# Mutating a minibinder against a DUF6174 domain

The target is a DUF6174 domain-containing protein from Cyanophyceae.

Target sequence: MQRNKQLWAKQKISKYRYTLRRSCFCLPKSTEPVRIAVRNGKVTSMVAASNGQPVNREDFAKYDLIAKLFEIVEDAICASQQRFAIAKKAYRLSVTYHPTLGYPTKIDIDYNKQMADEEIFLTIENLQPLK

Starting binder sequence: SNLEEREERYYVRKMKRILKYLERVEKKYPNLPKKQRKAIKKGIILAKYWLGLPKHNIKFDDRLAQYKKMLIILKKQIRIIRKYLKEN

Computed backbone of the complex, before any changes:
């Protein structure tokens, strides 16, 4: 994780677009892929990848920046109470990283073996720098 | 390929069994607490969504990956429902 976080930071990519897919025990529309554009640390566009229509950004606020994806992984490894929201240590965690760019490409989490709706699966694809 | 079709059929069959189970539980236990009733309804909605998904708009590897993830999620939900029913 730390090596990949440093690799991502070295890219100095402040303007990029990527596709995020989330699988969870949630409404089916929340599992459809979204295309996210980020400029200088801020989300500038979030649309459904299938048709380009705007989506509710609040549904994806936890996952809408690569930096936030690293935070989710860090929290899943070592539960931190320092952030405003209470962080959870994961029961099960699996992460795959882009081999040259370092950002997470797959994050599979189960926060609690004994409770439903504690699973989340994230896929990050097609990250492209923007002009 | 024939291997891809067989693998997908396997996951589709498992999803169909999950849907049948959830529908039976919803019918047999109409007086479950609100939390359990909502979880059963959500599970039915998710299972029906994935069983009805048009294949031509999604690559096989992507469809298969999603079936696997949703099965993990739904199987955990079923395990928790079964535990609740056994204890109550």
């Amino acid at each position: 994780m730390q090596r990949n976080k440093q690799l991502w930071a070295k890219q100095k990519i402040s303007k990029y677009r990527y596709t995020l897919r989330r699988s969870c025990f949630c409404l089916p529309k929340s599992t459809e892929p979204v295309r996210i554009a980020v400029r200088n640390g801020k989300v500038t566009s979030m649309v459904a990848a299938s048709n380009g229509q705007p989506v509710n950004r609040e549904d994806f606020a936890k996952y809408d920046l690569i930096a936030k994806l690293f935070e989710i992984v860090e929290d899943a490894i070592c539960a931190s109470q320092q952030r405003f929201a209470i962080a959870k240590k994961a029961y099960r965690l699996s992460v795959t990283y882009h081999p040259t760019l370092g950002y997470p490409t797959k994050i599979d989490i189960d926060y609690n073996k004994q409770m439903a709706d504690e699973e989340i699966f994230l896929t990050i694809e097609n990250l492209q720098p923007l002009k | 390929s024939n291997l891809e079709e067989r693998e997908e059929r396997y996951y589709v069959r498992k999803m169909k069994r999950i849907l049948k189970y959830l529908e039976r539980v919803e019918k047999k236990y109409p007086n479950l607490p609100k939390k359990q009733r909502k979880a059963i309804k959500k599970g039915i909605i998710l299972a029906k969504y994935w069983l009805g998904l048009p294949k031509h708009n999604i690559k096989f590897d992507d469809r298969l990956a999603q079936y696997k993830k949703m099965l993990i999620i739904l199987k955990k939900q079923i395990r928790i429902i079964r535990k609740y029913l056994k204890e109550n």

All structures and binding effects here are predicted by computer rather than measured.

## Step 1: L74K/K76R

The L74K/K76R variant is predicted to bind more weakly than the starting design, our first reference. In that design, the binder's third helix sets Leu74 against the target's Phe25. Its Lys76 forms salt bridges with the target's Asp110 and Glu119 and hydrogen bonds to the backbone of Asn112 and Met115. The variant has no reliable docked model. A charge beside Phe25 or a bulkier cation at position 76 could each be responsible.

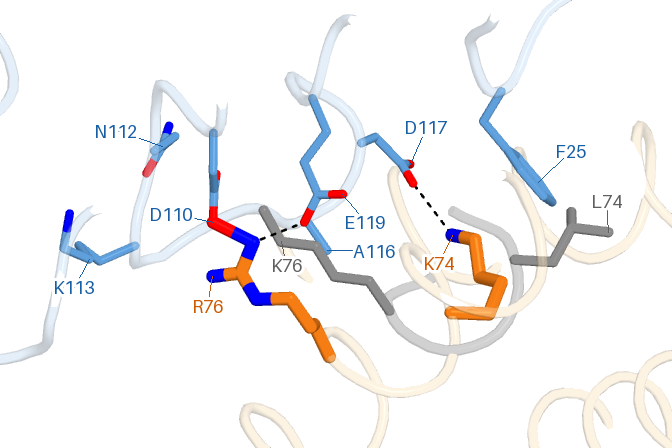
L74K/K76R near the target's Phe25, Asp110 and Glu119, with old side chains in gray, new ones in orange and target residues in blue. Only one of the repeated predictions is pictured each time, with dashes for its possible hydrogen bonds; the description keeps to bonds found in a majority of the models.

## Step 2: M70H/I72V

Modeling suggests that, upon M70H/I72V, the binder loses affinity for the target. Both positions lie in helix 3, where Met70 only grazes the target's Cys24 and Ile72 rests on its Phe121. The shorter valine may cover that ring less well, but the variant's placement is uncertain and the two effects cannot be separated.

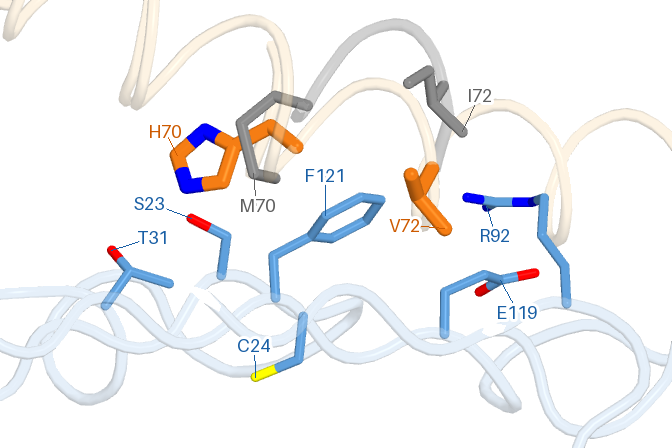
M70H/I72V overlaid on the reference pose, near the target's Cys24 and Phe121.

## Step 3: L74V

If we introduce L74V, the prediction is looser binding, with no clear docking arrangement. Valine keeps the binder's position 74 nonpolar, but it is shorter than leucine and less comfortable in a helix. Reaching the target's Phe25 probably takes more than hydrophobicity alone.

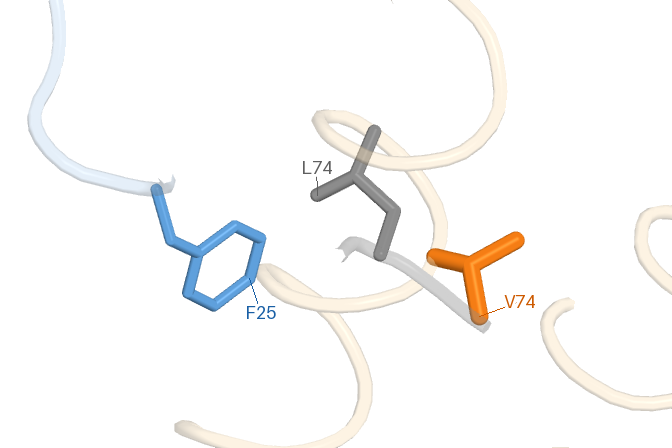
L74V beside the target's Phe25.

## Step 4: M70Q

The M70Q variant is a weaker predicted binder than the reference, and its position on the target is unresolved. Glutamine is about as long as methionine but polar. The faint contact between the binder's Met70 and the target's Cys24 does little to explain the loss.

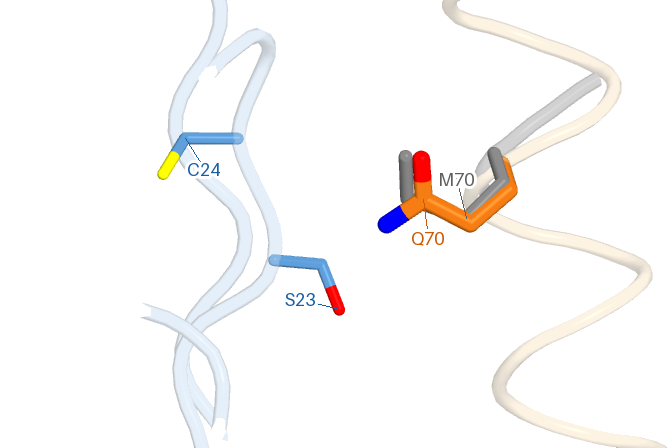
M70Q near the target's Ser23 and Cys24.

## Step 5: K42L/K69P

Modeling suggests that, upon K42L/K69P, the binder gains affinity, so this variant becomes the reference. In helix 2, Lys42 lies against the target's Phe25 and Cys26 and hydrogen bonds to the Phe25 backbone. Leucine gives up that bond but extends the packing to Leu27, plausibly a better match for this nonpolar loop.

In helix 3, Pro69 touches the target's Ser23 and Phe121 just as lysine does. The mutations arrive together, so neither can claim the gain alone.

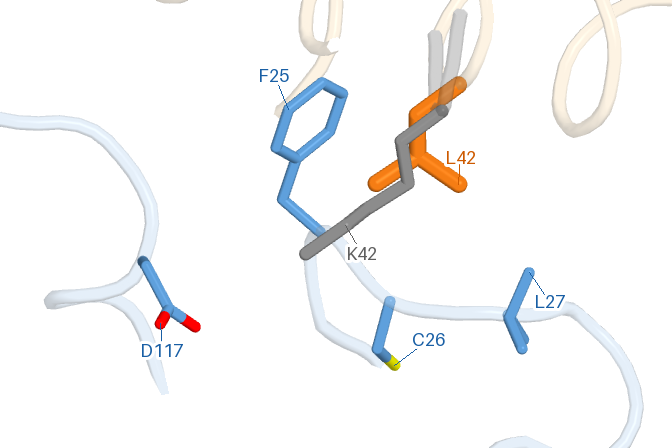
K42L beside the target's Phe25, Cys26 and Leu27.

## Step 6: I73Q/Q77S

With I73Q/Q77S, we see much looser predicted binding and no dependable model of the complex. The reference's Ile73 sits centrally, against the target's Ser23, Cys24, Phe25 and Phe121, while Gln77 also leans on Phe25 one helical turn later. A polar group between the aromatic rings is likely costly, and serine may be too short to replace glutamine.

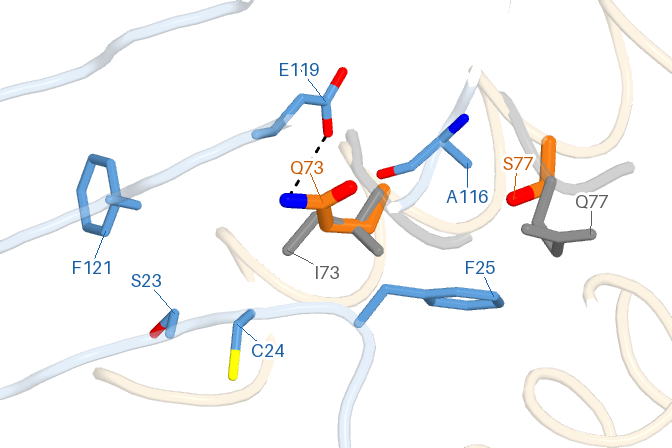
I73Q/Q77S near the target's Ser23, Cys24, Phe25 and Phe121.

## Step 7: A65E

The A65E variant is predicted to be a far weaker binder than the reference and cannot be placed with confidence. Ala65, in the binder's helix 3, has no consistent partner on the target, so the contacts do not explain this result.

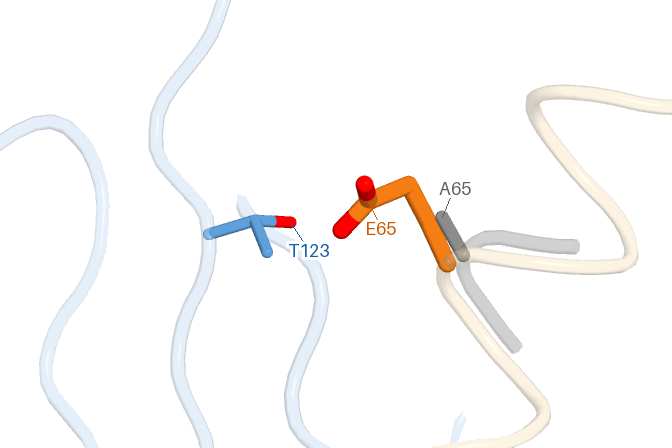
A65E overlaid on the reference pose, near the target's Thr123.

## Step 8: K76H

Upon K76H, the modeled binder loses much of its affinity, and its docking becomes uncertain. Lysine's long, charged side chain reaches both the target's acidic pair, Asp110 and Glu119, and the backbone of the neighboring loop. Histidine is shorter and mostly neutral, so it probably cannot sustain this network.

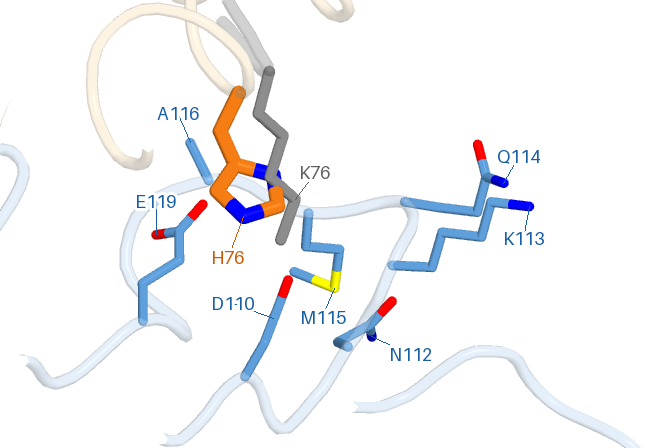
K76H overlaid on the reference pose, among the target's Asp110, Asn112, Met115 and Glu119.

## Step 9: P69V

If we introduce P69V, we can expect much looser binding, with no trustworthy pose to inspect. The binder's Pro69 rests on the target's Ser23 and Phe121, which a similarly sized valine might seem able to do. Proline's effect on the local backbone shape may matter, but the contacts leave the reason open.

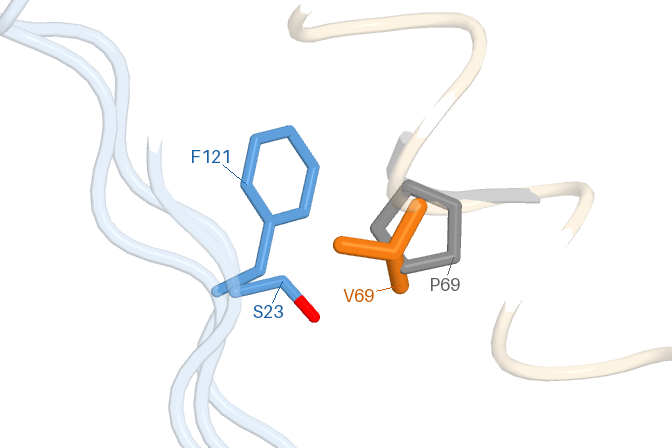
P69V overlaid on the reference pose, beside the target's Ser23 and Phe121.

## Step 10: Y49H/W50Y

The Y49H/W50Y variant is a stronger predicted binder and takes over as the reference. These helix 2 positions face a helical stretch of the target. His49 preserves tyrosine's packing on the target's Pro28, while Tyr50 hydrogen bonds to Thr31, which tryptophan simply rests against. Pairing hydroxyl groups is a plausible benefit, although His49 may also contribute.

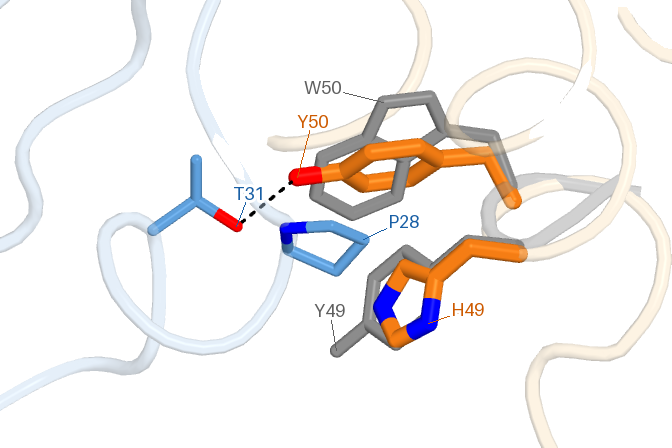
Y49H/W50Y facing the target's Pro28 and Thr31.

## Step 11: I73Y/K76H

Modeling suggests that, upon I73Y/K76H, the binder loses a great deal of affinity, and no convincing complex emerges. Tyrosine may crowd the space that Ile73 fills between the target's Phe25 and Phe121. However, K76H, which removes the cation facing the target's Asp110 and Glu119, causes a large predicted loss alone in step 8. We therefore learn little about Tyr73.

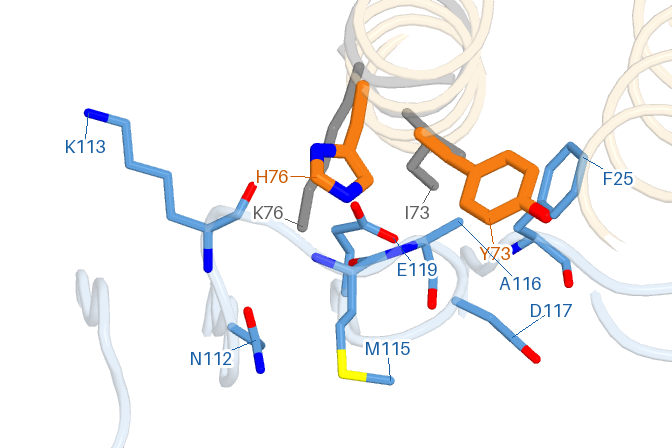
I73Y/K76H overlaid on the reference pose, near the target's Phe25, Asn112, Met115 and Glu119.

## Step 12: Y50F/Q66R

Introducing Y50F/Q66R gives much looser predicted binding and leaves the docking in doubt. Phenylalanine lacks the hydroxyl that links the binder's Tyr50 to the target's Thr31. In helix 3, Gln66 lies against the target's Arg21, so arginine there would bring positive charges together. Either change could account for the drop.

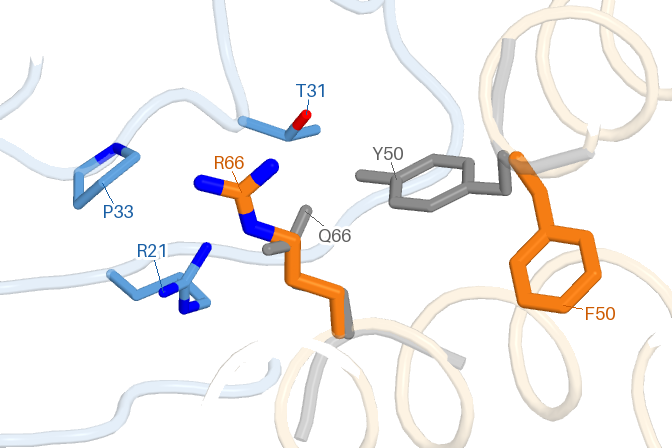
Y50F/Q66R overlaid on the reference pose, near the target's Thr31 and Arg21.

## Step 13: I72Y

The I72Y variant is predicted to bind far more strongly and becomes the new reference. Where isoleucine touches only the target's Phe121, tyrosine spreads across Phe121, Arg92 and Asp110 and hydrogen bonds to Asp110. The binder's Gln66 also gains a hydrogen bond to the target's Arg21.

This single mutation suggests how to cover a mixed strand surface: a broad ring lies against aromatic and arginine side chains, while its polar tip meets a carboxylate.

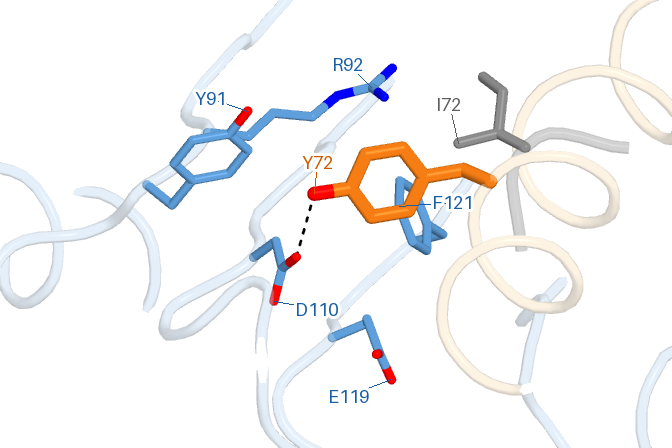
I72Y beside the target's Arg92, Asp110 and Phe121.

## Step 14: Y72V

Upon Y72V, the binder's computed affinity falls sharply. Valine keeps the contact with the target's Phe121 but reaches neither Arg92 nor Asp110. Hydrogen bonds from the binder's Gln66 to Arg21 and from its Arg79 to the Lys113 backbone also disappear, and new packing of Gln77 on the target's Ala116 does not compensate. Tyrosine thus appears to help seat the whole helix.

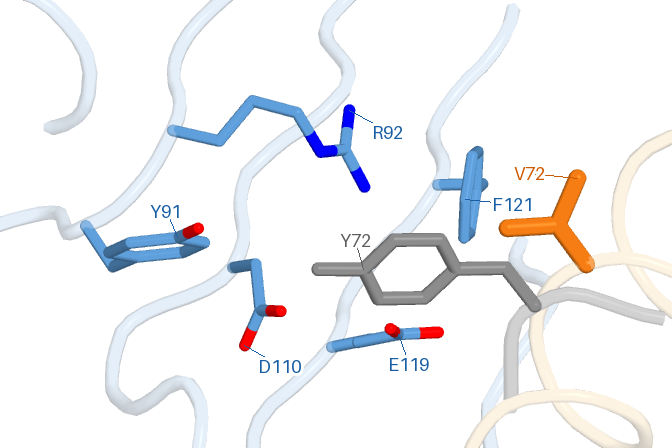
Y72V near the target's Arg92, Asp110 and Phe121.

## Step 15: Q66W/K76Y

If we introduce Q66W/K76Y, the model gives much looser binding and no well-defined complex. Bulky tryptophan replaces the amide that hydrogen bonds to the target's Arg21, and neutral tyrosine cannot form lysine's salt bridges to Asp110 and Glu119. The result fits a need for lysine at the binder's position 76, though Trp66 may share the blame.

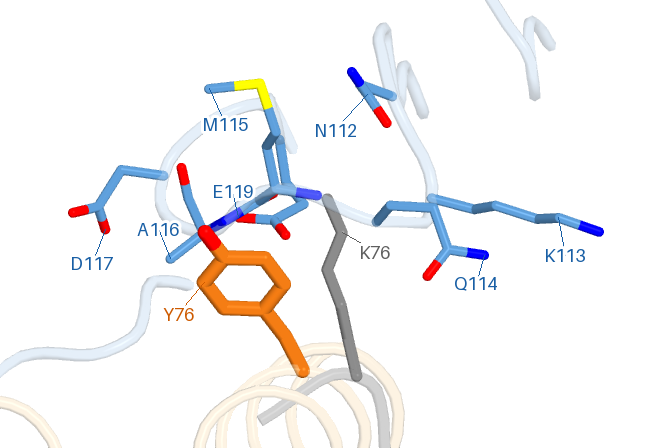
K76Y overlaid on the reference pose, near the target's Asn112, Lys113, Met115 and Glu119.

## Step 16: L42P/L46M

The L42P/L46M variant is a far weaker predicted binder than the reference. Both new residues still touch the target's Phe25, but position 42 loses Cys26 and Leu27, and position 46 loses Pro28. The binder's Tyr50 also lets go of Thr31, its Ile73 of Ser23 and its Leu74 of Phe25. Such widespread losses suggest a shifted fit, perhaps because proline distorts helix 2.

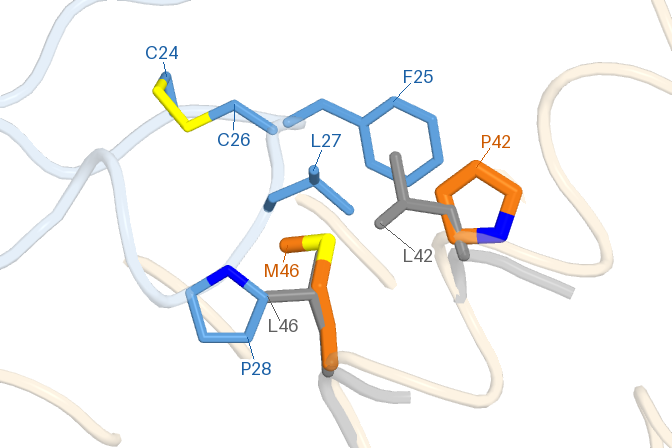
L42P/L46M against the target's Phe25, Cys26, Leu27 and Pro28.

## Step 17: L42S/L74M

Modeling suggests that, upon L42S/L74M, the binder loses affinity. Ser42 retains only the target's Phe25, giving up Cys26 and Leu27, while Met74 packs on Phe25 as leucine does. Elsewhere on the binder, Ala39 leaves Phe25 and Met70 picks up Ser23. Reduced coverage of the loop by the small serine is the likelier cause, but it is not tested alone.

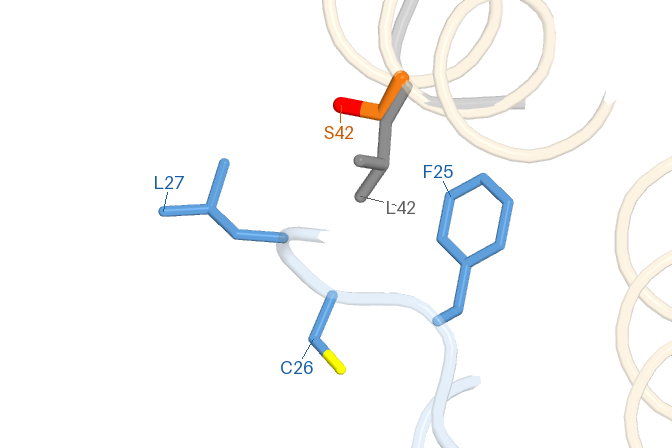
L42S beside the target's Phe25, Cys26 and Leu27.

## Step 18: M70I/Y72R

With M70I/Y72R, we see much looser predicted binding. Ile70 packs on the target's Ser23, whereas methionine just brushes Cys24. Arg72 forms salt bridges with the target's Asp108 and Glu119, but it sits near the like-charged Arg92 and forfeits tyrosine's packing and hydrogen bond.

The binder's Ile73 also trades Ser23 and Phe121 for Glu119, and its Arg79 loses the bond to the Lys113 backbone. The new salt bridges apparently cannot make up for these changes.

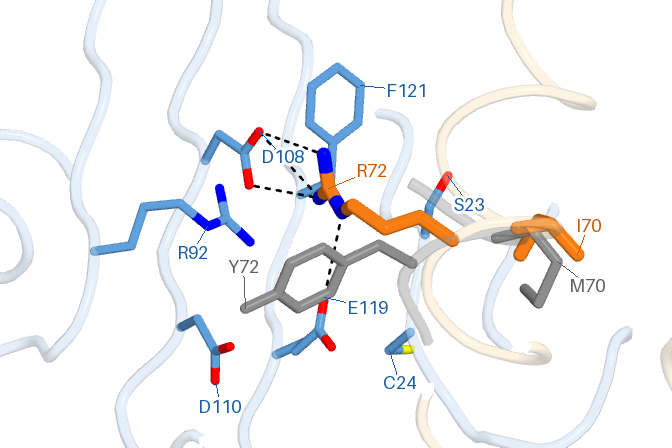
M70I/Y72R near the target's Ser23, Arg92, Asp108, Glu119 and Phe121.

## The final design

The best design is the reference from step 13, carrying K42L/Y49H/W50Y/K69P/I72Y. It is predicted to bind far more strongly than the starting design, with a confidently modeled interface.

Final binder sequence: SNLEEREERYYVRKMKRILKYLERVEKKYPNLPKKQRKAIKLGIILAKHYLGLPKHNIKFDDRLAQYKPMLYILKKQIRIIRKYLKEN

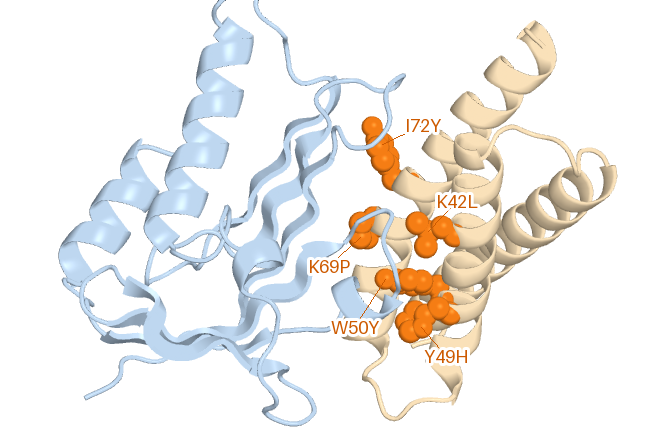
The final complex, with the target in pale blue, the binder in pale orange and side chains that differ from the start as orange spheres.

## What this target wants from a binder

The predictions favor nonpolar coverage of the target's stretch from Phe25 to Pro28, supplied by the binder's Leu42, Ile45, Leu46 and Leu74, with Ile73 bridging Phe25 and Phe121. At the end of this patch, they favor His49 and Tyr50 as a pair, packing on Pro28 and hydrogen bonding to Thr31.

On the target's strands, the best-supported choice is tyrosine at binder position 72, which covers Arg92 and Phe121 and bonds to Asp110. Position 76 favors lysine, linking Asp110 and Glu119 to the adjacent loop backbone. Pro69 against Ser23 and Phe121 and Gln66 facing Arg21 complete this side.

The predictions disfavor valine at 69, 72 or 74 and histidine at 76, as well as A65E and M70Q despite little direct contact at those positions. Paired mutations suggest, less firmly, avoiding serine or proline at 42, polar or bulky residues at 73, and positive charges facing the target's Arg21 or Arg92.